# Side-chain changes in a minibinder against a nuclear transport factor 2 family protein

The target is a nuclear transport factor 2 family protein from Flavobacteriaceae, or possibly one domain of it. Its site combines strands, loops and part of a helix, and presents aromatic side chains among charged ones.

Target sequence: MKKVIVVCIAIFGFQISQAQTQTEAIAKTLQKYMEGSSYNKLELLESAFIQNATLYLTGRDGDFKRYTPKEYTAFFKNKKKGEFNGRVAKILATEVIKDIATAKVEIAGPNRSWVYIDLFLLKKTEKGWLIISKTATRIDESKN

Starting minibinder, 63 residues: SLTSAEQKAAAWEKDTAEFTEEQRQEFAAFLEENGPTADEYFSMPGGGDSDLLLAAFIELLKQ

Predicted complex (target, then binder):
Amino acid sequence: MKKVIVVCIAIFGFQISQAQTQTEAIAKTLQKYMEGSSYNKLELLESAFIQNATLYLTGRDGDFKRYTPKEYTAFFKNKKKGEFNGRVAKILATEVIKDIATAKVEIAGPNRSWVYIDLFLLKKTEKGWLIISKTATRIDESKN
Amino acid sequence: SLTSAEQKAAAWEKDTAEFTEEQRQEFAAFLEENGPTADEYFSMPGGGDSDLLLAAFIELLKQ
Repeated sequence: MKKVIVVCIAIFGFQISQAQTQTEAIAKTLQKYMEGSSYNKLELLESAFIQNATLYLTGRDGDFKRYTPKEYTAFFKNKKKGEFNGRVAKILATEVIKDIATAKVEIAGPNRSWVYIDLFLLKKTEKGWLIISKTATRIDESKN
Repeated sequence: SLTSAEQKAAAWEKDTAEFTEEQRQEFAAFLEENGPTADEYFSMPGGGDSDLLLAAFIELLKQ
């Protein structure tokens, strides 16, 4: 009885540790995106993605478009590398299913003057967890 | 549905709705100096550089 209970407790602890380890690895990948995009670190930002990743985002013109990581990182080219650009990022949720994952990240501007929600798809690869796709929407819409 | 040109015009009008014509010309020049071409500005995703560029110019207008 007591030995069976100890084994069951150890099995549950191991499974919790495995899930926490994957969640921590995903958070490190997301931190590359967050630091890269908040501090204009283009190589770090691009390194969060697999090479053939696709970002599905709405342009300033309202057009829903596809971007490569390289195209997306190029929008930061005229910023000072390492300087905070006003984007504050926060991971809201992560869900892991075997070798795939989703993540939800909030991106807010100065004094929360604008707020976006980013949704990420991630894949565990031979090189670790990488972002395979991203989409986003603005949630602080105060004007129609 | 709107064409690409109509979408860009609507976005520009919305972004510059409270600008005078002189301020609109100044904003176009600001973009050329500090960031993207006009085509790049319209293609930028929201929640990124486009919101920051617009906010930065509006702050300059208060000076």

All structures and binding outcomes here are computed rather than measured in the laboratory.

The binder initially meets the target through helices 1, 3 and 4 and the loop joining the last two. Each variant is compared with the baseline, the best design up to that point, and every change is made in the binder.

## p.Met44Tyr and p.Pro45Val

Computationally, the binder carrying p.Met44Tyr and p.Pro45Val binds less well than the baseline. In the original loop, Met44 rests against target Phe75, and Pro45 against target Leu57, Tyr67, Tyr72 and Phe75. The variant cannot be placed reliably and is dropped. Added bulk or the loss of proline's rigidity could be responsible.

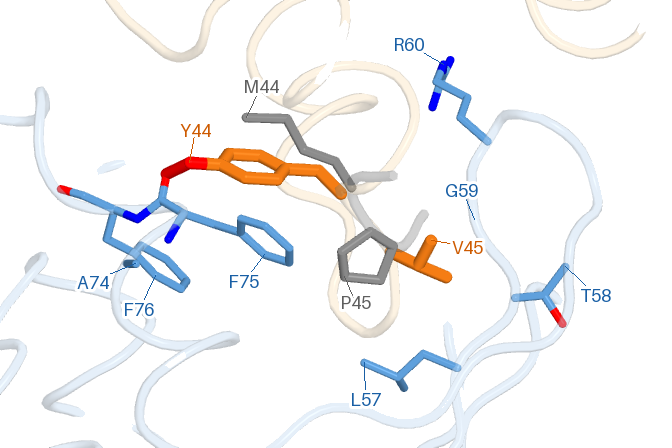
Changes p.Met44Tyr and p.Pro45Val near target Leu57, Arg60 and Phe75, with old side chains gray, new ones orange and target residues blue. Each close-up shows one of several predicted models, with close polar atoms joined by dashes; the text counts only contacts that most of the models share.

## p.Asp49Asn

Swap in p.Asp49Asn and the binder is predicted to bind much like the baseline. Asp49, in helix 4, grazes target Phe75, Phe76 and Lys79. The neutral amide settles against both rings, but without evident advantage, so the baseline stands.

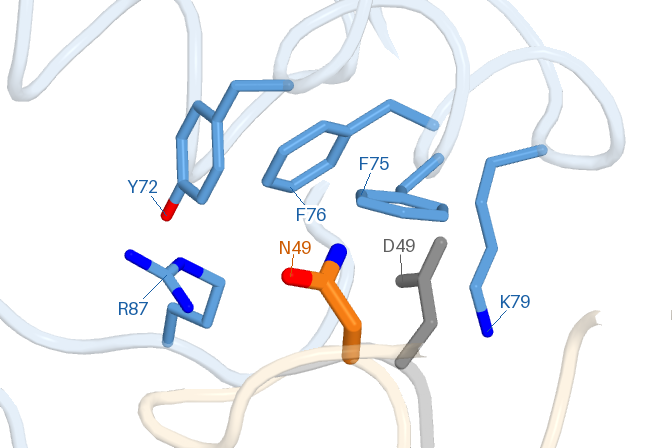
Change p.Asp49Asn near target Phe75, Phe76 and Lys79.

## p.Gly46Ile

For predicted binding, p.Gly46Ile is inconsequential. This loop position keeps its backbone hydrogen bond to target Thr58, and isoleucine adds packing against target Thr58, Arg60 and Tyr116. There appears to be room for a side chain, but little reward for filling it. Glycine stays.

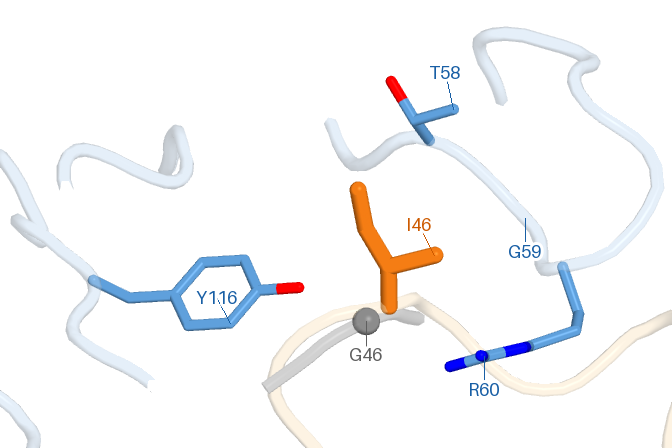
Change p.Gly46Ile beside target Thr58, Arg60 and Tyr116.

## p.Lys14Arg and p.Phe42Ala

The joint effect of p.Lys14Arg and p.Phe42Ala is to boost predicted binding. In helix 1, Lys14 has no lasting contact, whereas arginine hydrogen-bonds to the backbone of target Arg60 despite their like charges. In helix 3, Ala42 keeps a backbone hydrogen bond to target Asp61 but loses the one to Arg60.

Elsewhere, binder Tyr41 and Ser43 gain hydrogen bonds to target Arg60 and Lys65, respectively, while binder Pro45 leaves target Tyr72 and binder Gly46 loses its bond to target Thr58. Neither change can take sole credit for this rearrangement, and both enter the baseline.

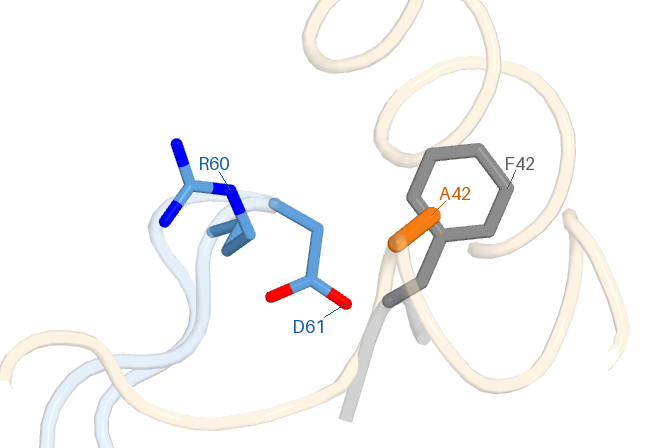
Change p.Phe42Ala beside target Arg60 and Asp61.

## p.Gln7Lys

In the computed comparison, the binder carrying p.Gln7Lys binds better than the baseline. Gln7, in helix 1, lies against target Asp61; lysine instead forms a salt bridge with target Asp63. A long, positive side chain plausibly suits this acidic patch, and the change is kept.

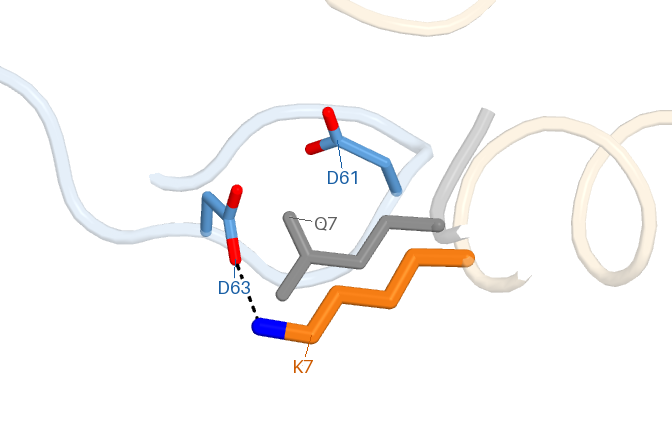
Change p.Gln7Lys near target Asp61 and Asp63.

## p.Asp49Asn on the updated baseline

Introduce p.Asp49Asn now and the design ends up a stronger predicted binder. Here Asp49 contacts target Phe75 and forms a salt bridge with target Lys79, and asparagine keeps only the ring contact. These contacts do not explain the gain. Because the same change is neutral in the starting design, its value seems to depend on the surrounding interface. Asn49 is carried forward.

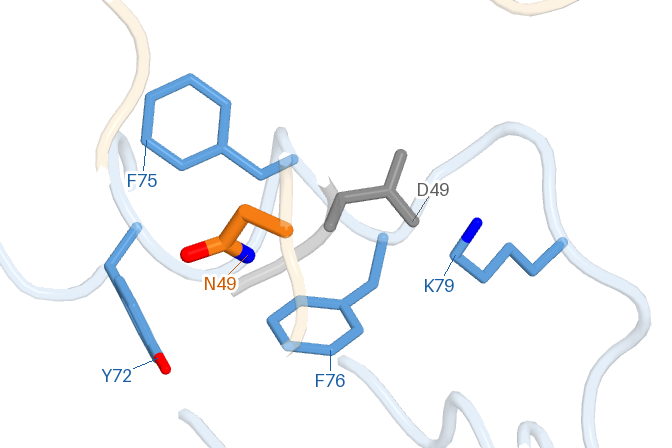
Change p.Asp49Asn among target Tyr72, Phe75, Phe76 and Lys79.

## p.Leu53Asp

For modelled binding, p.Leu53Asp is very harmful. Leu53, in helix 4, only brushes target Lys79, yet the variant has no dependable bound position. Lost contact hardly accounts for this; aspartate may instead unsettle the helix or the binder's own packing. Leucine remains.

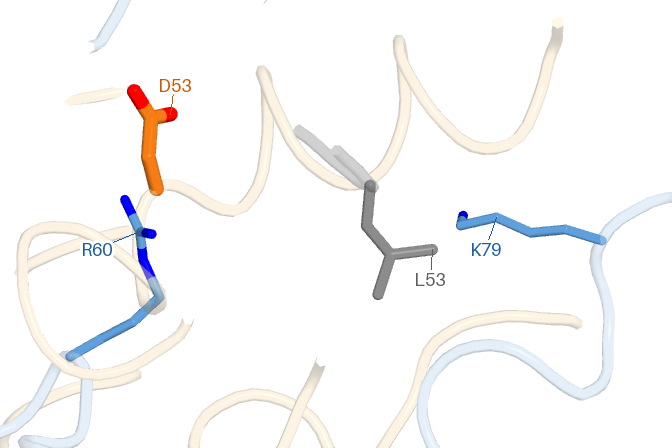
Change p.Leu53Asp, overlaid on the earlier pose, near target Arg60 and Lys79.

## p.Met44Asp

What p.Met44Asp does is sharply reduce predicted binding. Like methionine, aspartate touches target Phe75 and makes a backbone hydrogen bond with target Arg60. Contacts even appear, including a salt bridge from binder Glu40 to target Lys77. The cost of holding a carboxylate against an aromatic ring may outweigh these gains, and Met44 is retained.

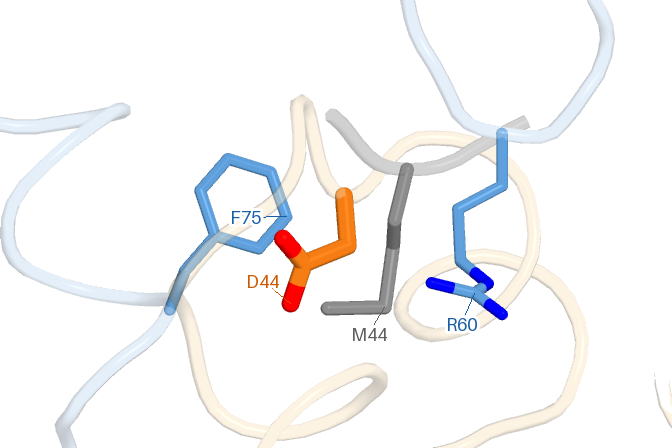
Change p.Met44Asp beside target Arg60 and Phe75.

## p.Asn49Ser and p.Asp51Leu

Computationally, the binder carrying p.Asn49Ser and p.Asp51Leu binds far less well than the baseline. In helix 4, Asn49 meets target Phe75, while Asp51 pairs with target Arg60 and lies against Trp114. No convincing complex emerges for the variant. Leucine cannot preserve the salt bridge, although serine may share the blame, and both are discarded.

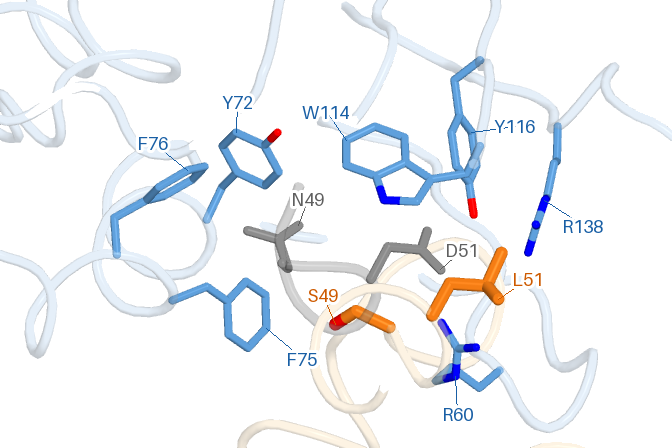
Changes p.Asn49Ser and p.Asp51Leu, overlaid on the earlier pose, near target Arg60, Phe75, Trp114 and Arg138.

## p.Gly47Gln and p.Gly48Trp

Swap in p.Gly47Gln and p.Gly48Trp and the expected binding becomes much weaker. In the binder's loop, the Gly47 backbone hydrogen-bonds to target Arg87, and Gly48 skims target Phe76, Arg87 and Trp114. The variant's placement is uncertain, perhaps because large side chains crowd the loop or restrict its shape. Both glycines stay.

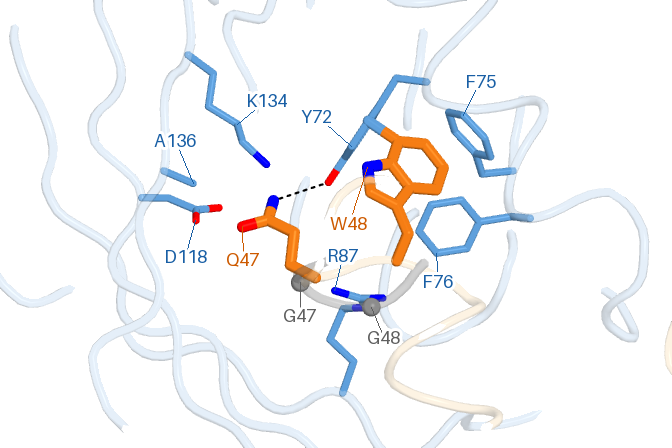
Changes p.Gly47Gln and p.Gly48Trp near target Tyr72, Phe76 and Arg87.

## p.Lys8Met

For predicted binding, p.Lys8Met is strongly detrimental. Lys8, in helix 1, makes only glancing contact with target Asp61, and the variant cannot be positioned with confidence. Losing a positive charge near an acidic patch may matter, but the contact alone does not explain so large an effect. Lysine is kept.

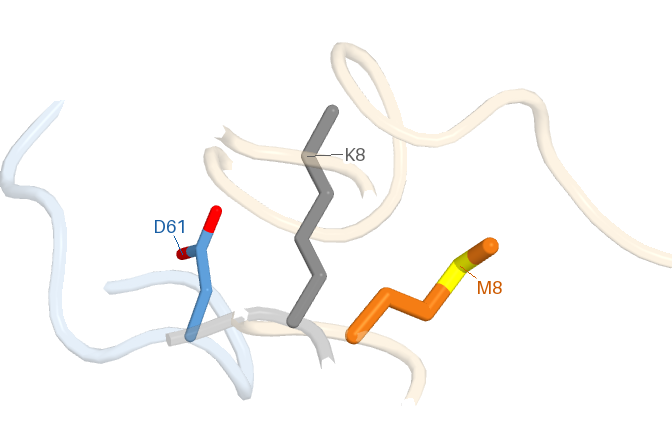
Change p.Lys8Met, overlaid on the earlier pose, near target Asp61.

## p.Ala11Asp

In essence, p.Ala11Asp greatly reduces modelled binding. Ala11, in helix 1, sits against target Arg60. Although aspartate could in principle pair with arginine, no reliable arrangement results. Limited space or repulsion from target Asp61 could be the cause, and alanine remains.

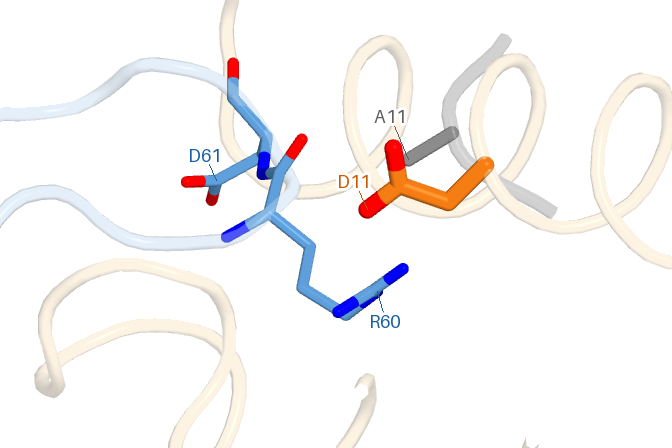
Change p.Ala11Asp, overlaid on the earlier pose, beside target Arg60 and Asp61.

## p.Pro45Tyr

The binder carrying p.Pro45Tyr compares very unfavorably with the baseline in computed binding. Pro45 nestles against target Leu57, Tyr67 and Phe75, whereas the variant finds no clear fit and is set aside. A compact ring that constrains the loop may be needed, which would also agree with the earlier variant containing valine here.

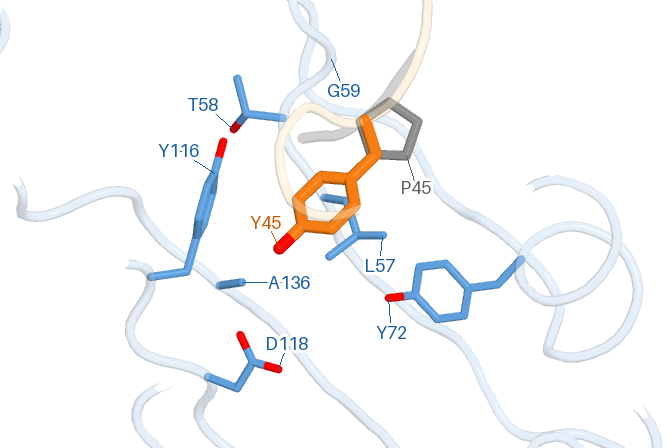
Change p.Pro45Tyr near target Leu57, Tyr72 and Tyr116.

## p.Tyr41Phe

Substitute p.Tyr41Phe and the design ends up a far weaker predicted binder. Tyr41, in helix 3, both leans on target Arg60 and hydrogen-bonds to it; the variant's contacts are unresolved. Since phenylalanine lacks only the hydroxyl, that group's hydrogen bond is probably important. Tyrosine stays.

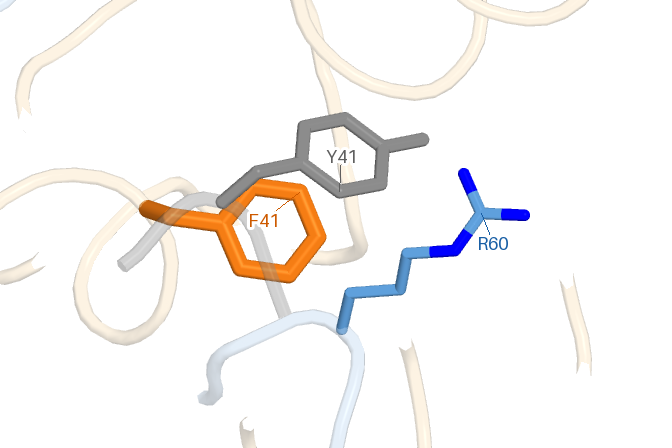
Change p.Tyr41Phe beside target Arg60.

## p.Gln63Lys

For computed binding, p.Gln63Lys is severely harmful. Gln63, the binder's last residue, has no persistent contact with the target, yet the variant lacks a well-defined bound position. The contacts offer no explanation, and the baseline is unchanged.

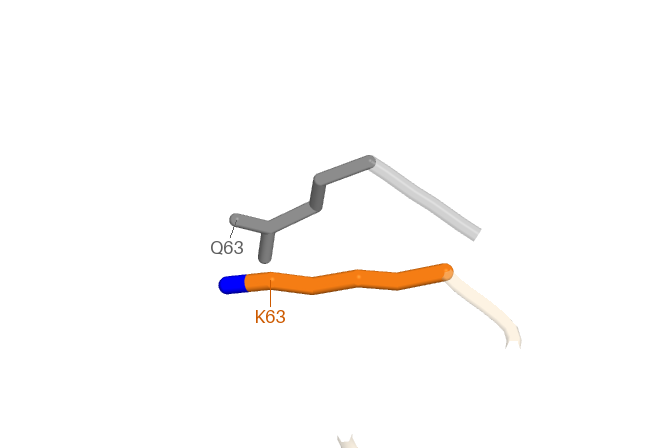
Change p.Gln63Lys, overlaid on the earlier pose, with no target residue close enough to draw.

## p.Ala55Asp

What p.Ala55Asp does is strengthen predicted binding. Ala55, in helix 4, scarcely reaches target Trp114, whereas aspartate hydrogen-bonds to both Ser113 and Trp114 of the target. Its carboxylate apparently supplies the acceptors that alanine lacks, and it joins the baseline.

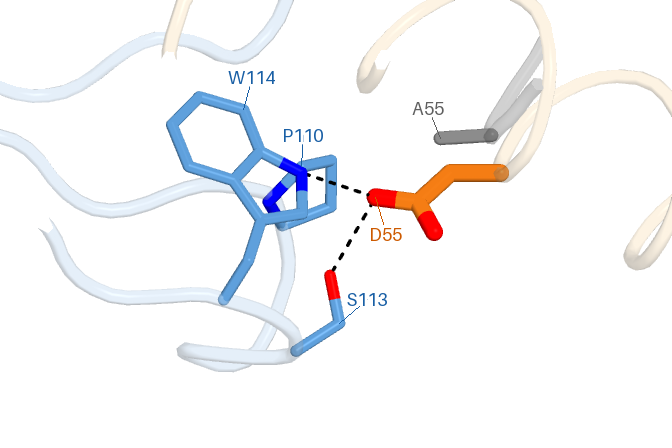
Change p.Ala55Asp near target Pro110, Ser113 and Trp114.

## p.Ser50Tyr

Computationally, the binder carrying p.Ser50Tyr binds much more poorly than the baseline. Ser50, in helix 4, touches and hydrogen-bonds to target Arg60. Tyrosine holds its hydroxyl beyond a bulky ring, probably too far out to preserve this arrangement. The variant gives no trustworthy complex and is dropped.

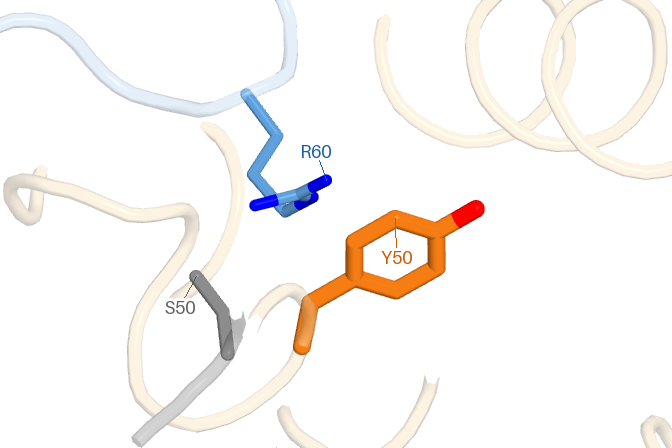
Change p.Ser50Tyr, overlaid on the earlier pose, beside target Arg60.

## p.Ser43His and p.Gly47Val

Swap in p.Ser43His and p.Gly47Val and predicted binding falls steeply. In helix 3, Ser43 makes a backbone hydrogen bond to target Lys65; histidine bonds to and rests against both Lys65 and Tyr67 of the target. Val47 keeps glycine's bond to target Arg87, adds one to Tyr72 and contacts target Leu57 and Tyr116.

Among other shifts, however, binder Ala11 loses contact with target Arg60, and binder Leu52 with target Gly86. The added bulk may displace the binder, though neither change is isolated. Neither is kept.

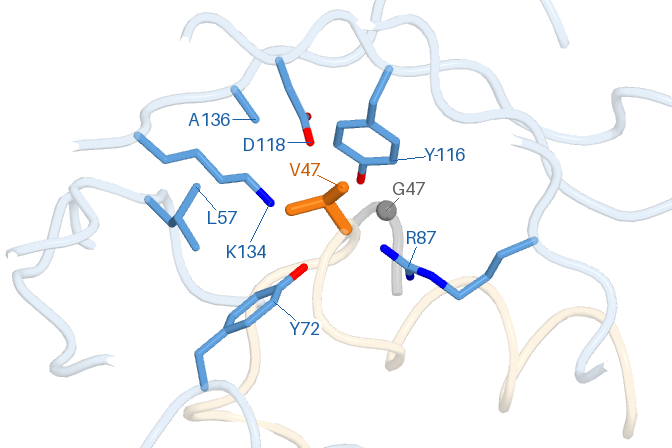
Change p.Gly47Val near target Leu57, Tyr72, Arg87 and Tyr116.

## The resulting design and its interface

The best design combines p.Gln7Lys, p.Lys14Arg, p.Phe42Ala, p.Asp49Asn and p.Ala55Asp. It is predicted to bind far better than the start, with a confidently modelled interface.

Final sequence: SLTSAEKKAAAWERDTAEFTEEQRQEFAAFLEENGPTADEYASMPGGGNSDLLLDAFIELLKQ

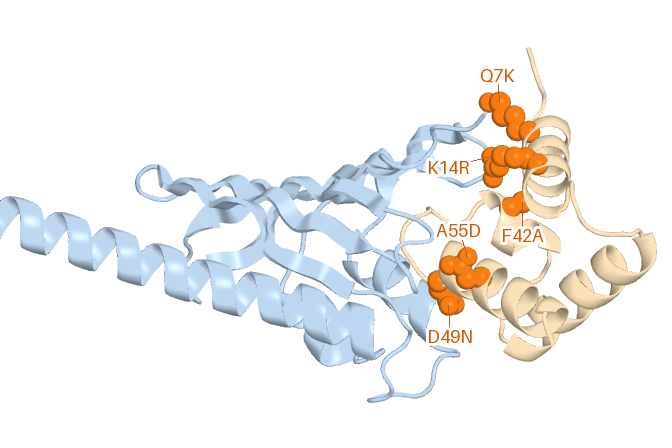
The final complex, with the target pale blue, the binder pale orange and side chains that differ from the start as orange spheres.

The predictions favor a binder that surrounds target Arg60, using carboxylates at binder positions 15 and 51, hydroxyls from Tyr41 and Ser50, a small residue at 11, and Arg14 together with Ala42. They also favor a positive side chain at 7 for target Asp63 and an acceptor at 55 for target Ser113 and Trp114. Nonpolar packing comes from binder Met44 and Pro45 at target Phe75, and binder Leu52 at target Trp114. A neutral amide at 49 suits the final setting, where it hydrogen-bonds to the backbone of target Phe75.

The predictions disfavor aspartate at binder positions 11, 44 and 53, bulky rings at 45 and 50, and loss of the Tyr41 hydroxyl. Binder Gly47 and Gly48 are best retained on the evidence of paired changes, as are Lys8 and Gln63 for less clear reasons. Preserving the close fit around target Arg60 appears to matter more than adding contacts.